The target is diadenosine tetraphosphate hydrolase from Paenibacillus.

Target sequence: MNCKICELHKIQPQAIIQSTEFWIIRNTSSALLPGYCILEPRRHVTTWSDLTSKEIIEMGTLIQEIESRLKFEHHAEKVYVVTISEVVSHLHLHLIPRATGMQLRGLHLIEKAITSN

Starting minibinder, the first reference: MSVREKVEDMLKRVEEYKKRFEKIKKSPNALKEVSELRVEMYRLLFEIFVVIEEFTYYYPGDKELKKLVNELIDENGELINEVESFEAELQRQQ

This is the structural model for those sequences.
Amino acid sequence: MNCKICELHKIQPQAIIQSTEFWIIRNTSSALLPGYCILEPRRHVTTWSDLTSKEIIEMGTLIQEIESRLKFEHHAEKVYVVTISEVVSHLHLHLIPRATGMQLRGLHLIEKAITSN
Amino acid sequence: MSVREKVEDMLKRVEEYKKRFEKIKKSPNALKEVSELRVEMYRLLFEIFVVIEEFTYYYPGDKELKKLVNELIDENGELINEVESFEAELQRQQ
């Protein structure tokens, strides 16, 4: 299988900060946005309709946990949850913290975040 | 077309949009023309997101390309902000 995300799970295990039964949370190397991470299913899933009920329930719980951690540990006022998956089809959700007082926001912040990864 | 060539081409398009925006500021049809420019710039923004994803997954170690991608993001983002602010001001004057 030629999936860049599946490959990264194998060759960069040190980037994985949390792993559950169905999901991997991968840290980014972003110095710009401490705490910015990517939530990826373990299974190679490319459409939302192919996620199982257990995968969807766990995803929701993880988003809540990550948001809480970003707000508490990284002073996030808002957490963007972004999925595009246009070049790498394996589903992946960017969790991007916008810290209190940060001037960079919205689409510009999302562009800078993903580029810094 | 290589990712570098795509980014360089997009930078040229942003420069063309800057020149077009300066003409729009002097136009009797500024509101219509700035709205049309904004839509074109949003289409370019989608293309930029695609290029960013390609860069991030396949070329993350290319420091020179990263600088060029960041330049594109900053130049386009700043111009979009100016275009949106100008349009909003004109709409308030209606």

All structures and changes in binding described here are computed predictions, not measurements.

## Variant 1

What is the verdict on the binder substitutions L45→Y + T56→V + I73→P + N81→D?

Prediction: Beneficial. In helix 2, Y45 keeps leucine's packing against target L107 and E111 and adds a hydrogen bond to E111, while V56 gives up threonine's bond to the target's I114 backbone. In helix 3, P73 gains a backbone hydrogen bond to target H108, which D81 also engages. No substitution can be credited alone, and all carry forward in the new reference.

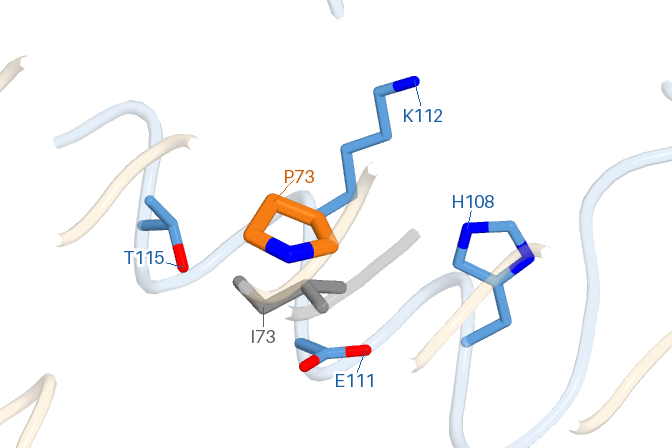
I73→P beside target H108, E111, K112 and T115, with the old side chain gray, the new one orange and target residues blue. In every panel, a dashed line is a polar contact in that particular model; a bond that most other predictions lack is treated as absent in the text.

## Variant 2

Does Y45→I weaken binding?

Prediction: Yes, greatly. Isoleucine still touches target L107 but loses both the packing and the hydrogen bond with E111. The short, branched side chain probably lacks tyrosine's reach.

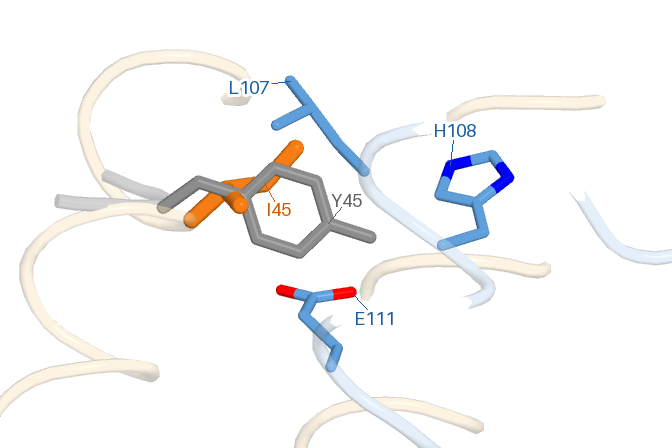
Y45→I with target L107, H108 and E111.

## Variant 3

Imagine a binder that differs from the reference only by Y57→F. How would its affinity compare?

Prediction: Comparable affinity. Phenylalanine, in helix 2, keeps the packing against target K4, I5, L8 and V88 and adds H92. Losing the hydroxyl's hydrogen bonds to target R26 and E40 costs little, suggesting that the ring matters more. The reference keeps Y57.

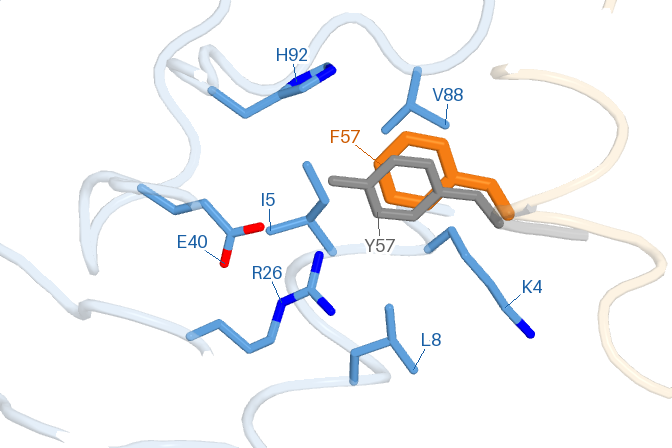
Y57→F among target K4, I5, L8, R26, E40, V88 and H92.

## Variant 4

How do you judge E54→Q + Y57→L + N70→D + L72→Y?

Prediction: Highly detrimental. No reliable bound arrangement emerges. In the reference, E54 rests against target V87, while N70 and L72 only graze the target. Removing the well-packed Y57 ring is a plausible cause, but its effect is not isolated.

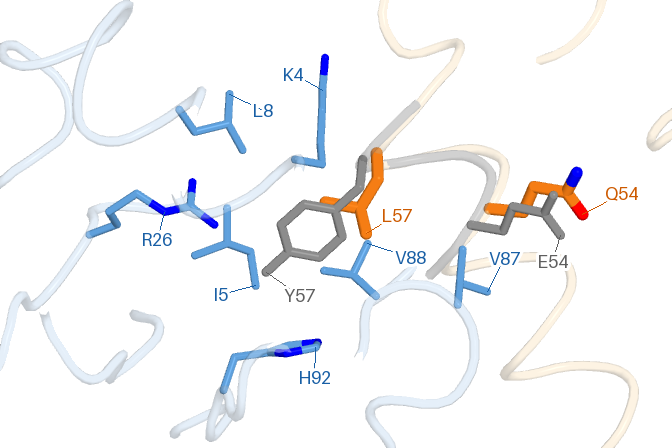
Y57→L and E54→Q near target K4, I5, L8, R26, V87, V88 and H92.

## Variant 5

Does I52→Y weaken binding?

Prediction: Yes, substantially. Packing at this helix 2 position shifts from target E111 and I114 to I114 and T115. Binder Y45 also loses its hydrogen bond to E111, and binder F49 leaves target L107 and E111. Despite new contacts elsewhere, the bulky ring seems to disturb the fit against the target helix.

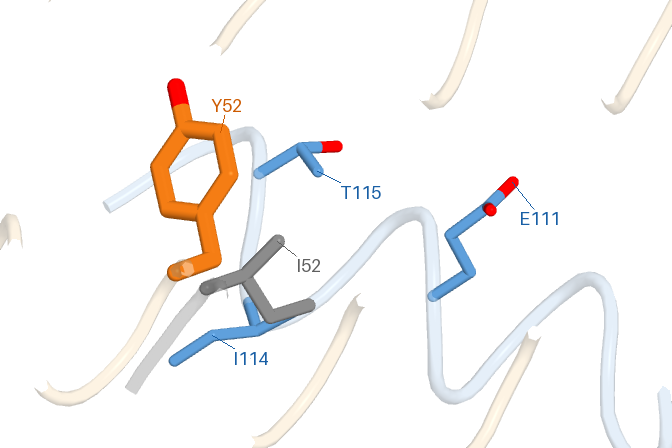
I52→Y with target E111, I114 and T115.

## Variant 6

Suppose the reference acquires E54→D + Y58→M + N70→G + D81→L. How would affinity compare?

Prediction: Much lower affinity, with no dependable pose. The substitutions remove the ring lying against target K4 and V88 and the carboxylate bonded to target H108. Glycine may also destabilize helix 3, but these effects cannot be separated.

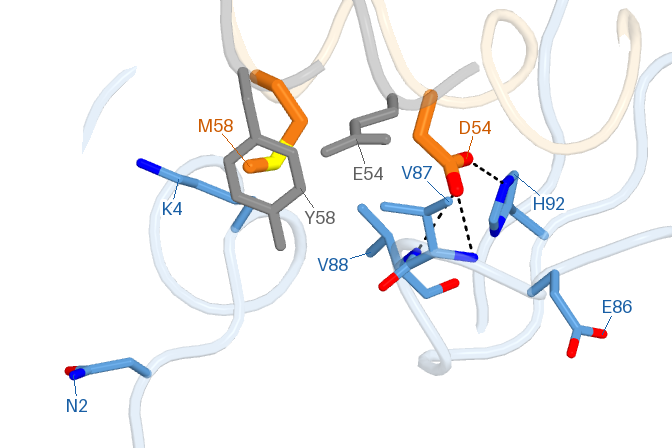
E54→D and Y58→M near target N2, K4, E86, V87, V88 and H92.

## Variant 7

What is the verdict on Y45→E?

Prediction: Strongly detrimental. Glutamate loses tyrosine's packing on target L107 and E111 and puts a negative charge near E111 instead of donating a hydrogen bond. Repulsion may contribute, though the result with isoleucine suggests that losing tyrosine is costly in itself.

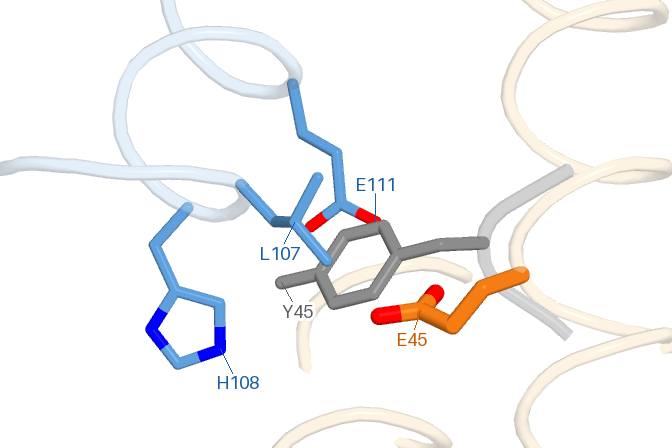
Y45→E with target L107, H108 and E111.

## Variant 8

Does F49→L weaken binding?

Prediction: No, it strengthens it. Leucine, in helix 2, keeps contact with target I84, I110 and E111 but lets go of L107. Binder Y45 now hydrogen-bonds to the L107 backbone instead of E111, and binder F46 reaches target I84. The smaller hydrophobic side chain may let its neighbors settle better. This becomes the reference.

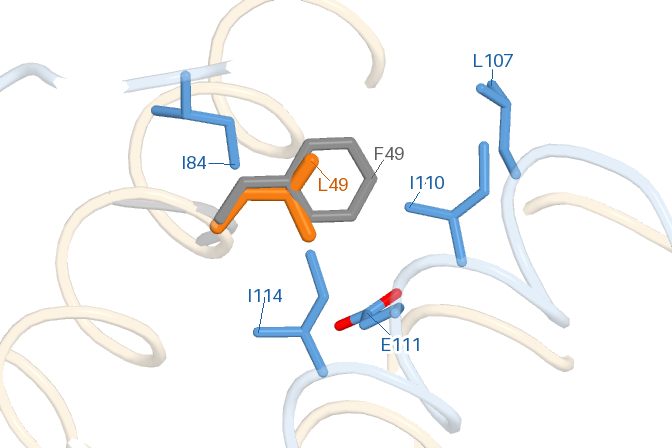
F49→L among target I84, L107, I110, E111 and I114.

## Variant 9

Picture the reference with V56→W + D74→Y + N76→Y + E78→T. What happens to affinity?

Prediction: It falls sharply, and the complex cannot be placed with confidence. Aromatic rings replace D74, which forms a salt bridge with target K112, and N76, which hydrogen-bonds to target E111. Tryptophan also adds bulk near target I114, T115 and N117. Lost polar pairing and crowding are both possible causes.

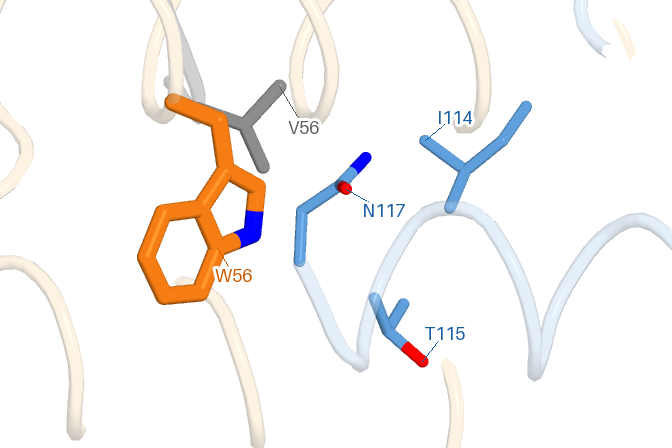
V56→W near target I114, T115 and N117.

## Variant 10

What is your verdict on I24→V + I52→A + P73→V + D81→N?

Prediction: Detrimental. A52 only brushes target I114 and T115, where isoleucine packs. V73 loses contact with target T115 and the backbone hydrogen bond to H108, and N81 lacks aspartate's bond to that histidine. Position 24, in helix 1, has no stable target contact. The cost may be shared among these loosened contacts.

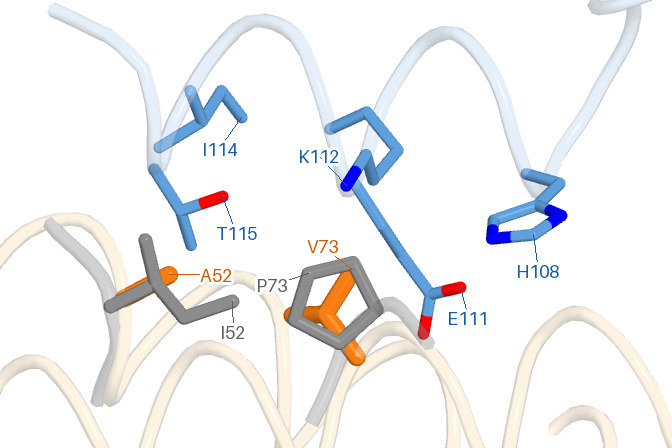
P73→V and I52→A with target H108, E111, K112, I114 and T115.

## Variant 11

Does Y57→V + G77→Q weaken binding?

Prediction: Yes, severely. Valine touches target V87 and V88 but loses K4, I5, L8 and the hydrogen bond to R26. In helix 3, Q77 packs against target H108, while nearby binder Y45 loses its bond to the L107 backbone. Either the missing ring or the added bulk could be responsible.

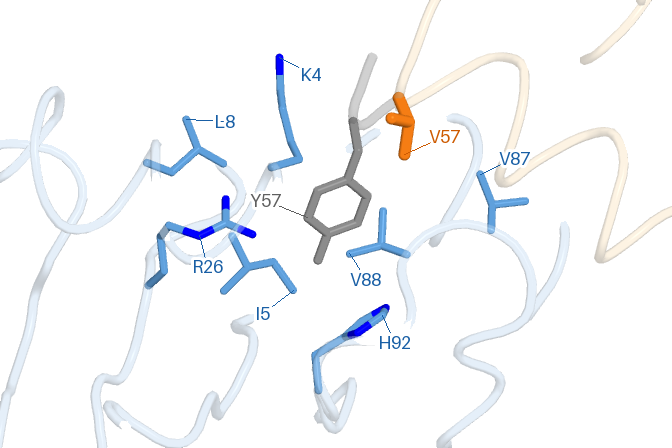
Y57→V near target K4, I5, L8, R26, V87, V88 and H92.

## Variant 12

Imagine changing the reference only by Y17→F + N76→D. How would affinity compare?

Prediction: Higher affinity. Position 17, in helix 1, makes no lasting target contact before or after. D76 still packs against target E111 but trades a hydrogen bond for a nearby like charge. The contacts do not explain the gain, and both substitutions enter the reference.

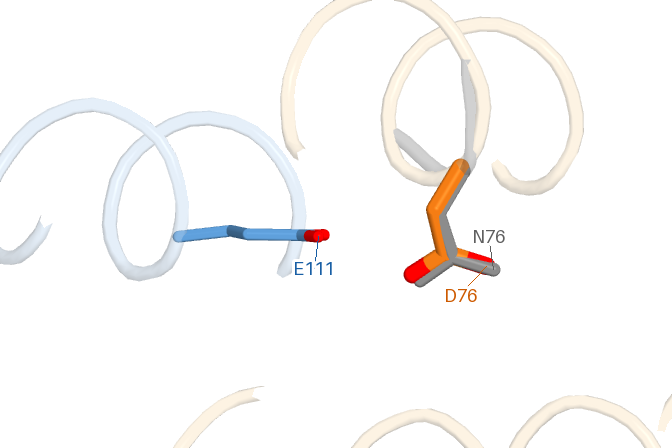
N76→D beside target E111.

## Variant 13

What is the verdict on Y57→E + Y58→F + D76→E + E78→I?

Prediction: Very detrimental, leaving no credible bound pose. E57 replaces the ring that meets hydrophobic target I5, L8 and V88 with a charge, a likely mismatch. The accompanying changes beside target K4, E111 and H108 may also contribute.

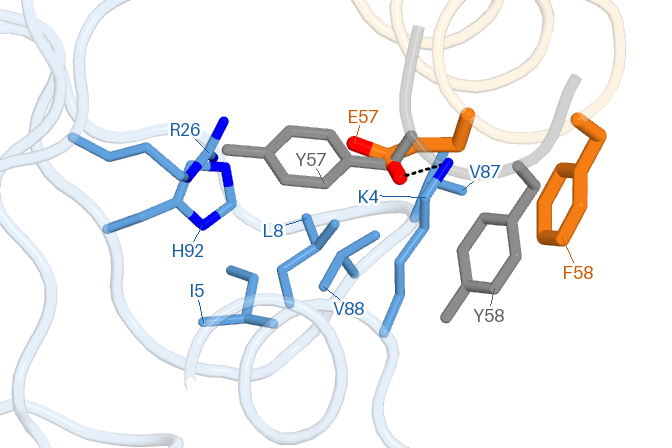
Y57→E and Y58→F near target K4, I5, L8, R26, V87, V88 and H92.

## Variant 14

Does E53→Y + V56→H weaken binding?

Prediction: Yes, by a wide margin, and the pose becomes uncertain. In the reference, helix 2 residue E53 hydrogen-bonds to target H92 and H94, while V56 touches target N117. Tyrosine probably cannot replace the carboxylate beside these histidines, although H56 may share the blame.

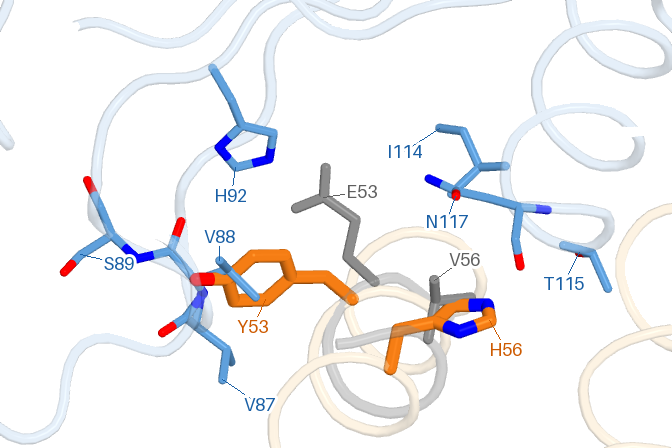
E53→Y and V56→H, overlaid on the reference pose, with target V87, V88, S89, H92, I114, T115 and N117.

## Variant 15

If V56→I is the only difference from the reference, how does affinity compare?

Prediction: Roughly unchanged. Both side chains rest against target N117, and the extra carbon finds no new partner. The reference retains valine.

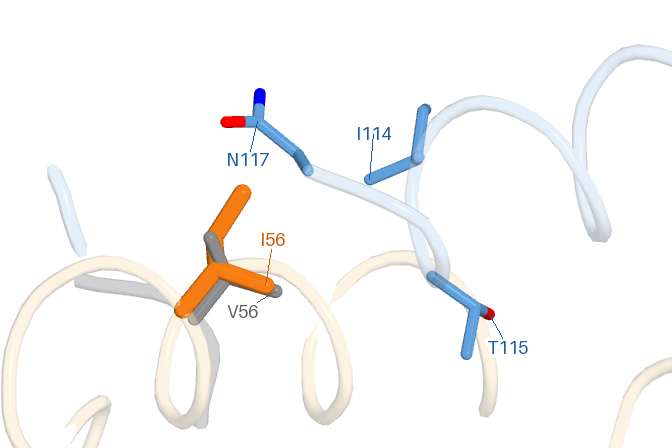
V56→I with target I114, T115 and N117.

## Variant 16

How do you judge V69→D?

Prediction: Strongly detrimental, with no trustworthy pose. V69 makes only glancing contact with target T115, so the contacts explain little. A charge here may disrupt the packing of helix 3 or be poorly solvated beside the target.

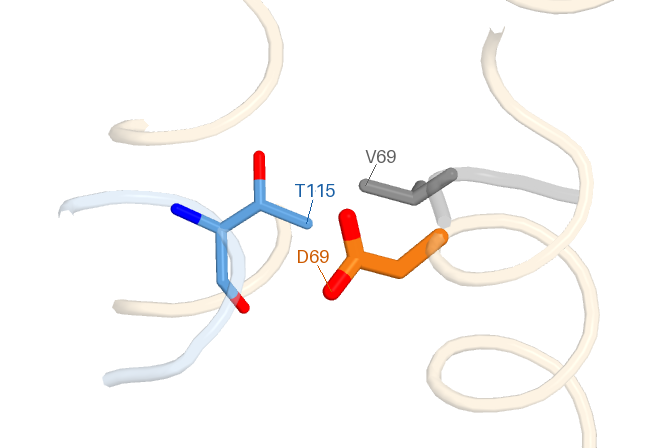
V69→D, overlaid on the reference pose, with target T115.

## Variant 17

Does E54→T weaken binding?

Prediction: No, binding looks unaffected. Threonine packs against target V87 as glutamate does, so the charge at this helix 2 position appears dispensable. The reference stays as it is.

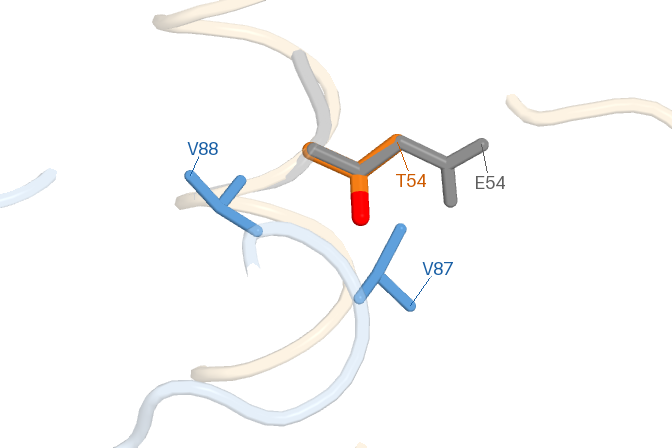
E54→T with target V87 and V88.

## What the target wants

The best design is variant 12, which carries L45→Y + T56→V + I73→P + N81→D + F49→L + Y17→F + N76→D. It has a confidently modelled interface and is predicted to bind far better than the starting design.

Final sequence: MSVREKVEDMLKRVEEFKKRFEKIKKSPNALKEVSELRVEMYRLYFEILVVIEEFVYYYPGDKELKKLVNELPDEDGELIDEVESFEAELQRQQ

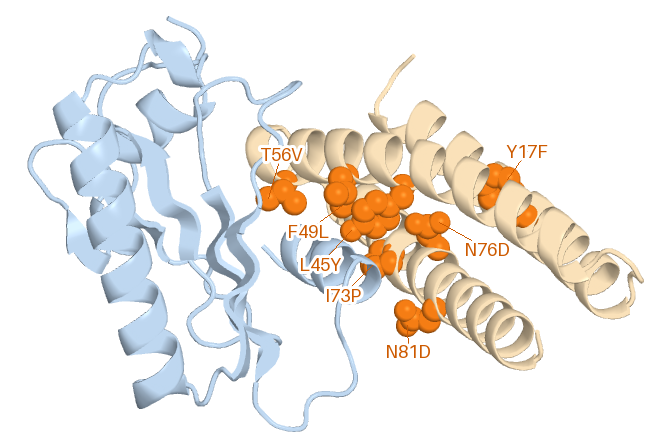
The final complex, with the target pale blue, the binder pale orange and side chains that differ from the start as orange spheres.

Along binder helix 2, the predictions favor tyrosine at 45 against target L107 and E111, leucine over phenylalanine at 49 against target I84 and I110, and a medium aliphatic side chain at 52 against target I114 and T115. An aromatic ring at 57 appears to suit target K4, I5, L8 and V88, with its hydroxyl optional. Binder position 54 accepts glutamate or threonine, and 56 accepts valine or isoleucine.

The favored design also pairs binder E53 with target H92 and H94, binder D74 with target K112, and binder P73 and D81 with target H108. Support for these comes only from combined substitutions, as it does for F17 and D76.

The predictions argue most directly against isoleucine or glutamate at binder position 45, tyrosine at 52 and aspartate at 69. Every variant that removes the ring at 57 is also predicted to bind far worse, though always alongside other changes.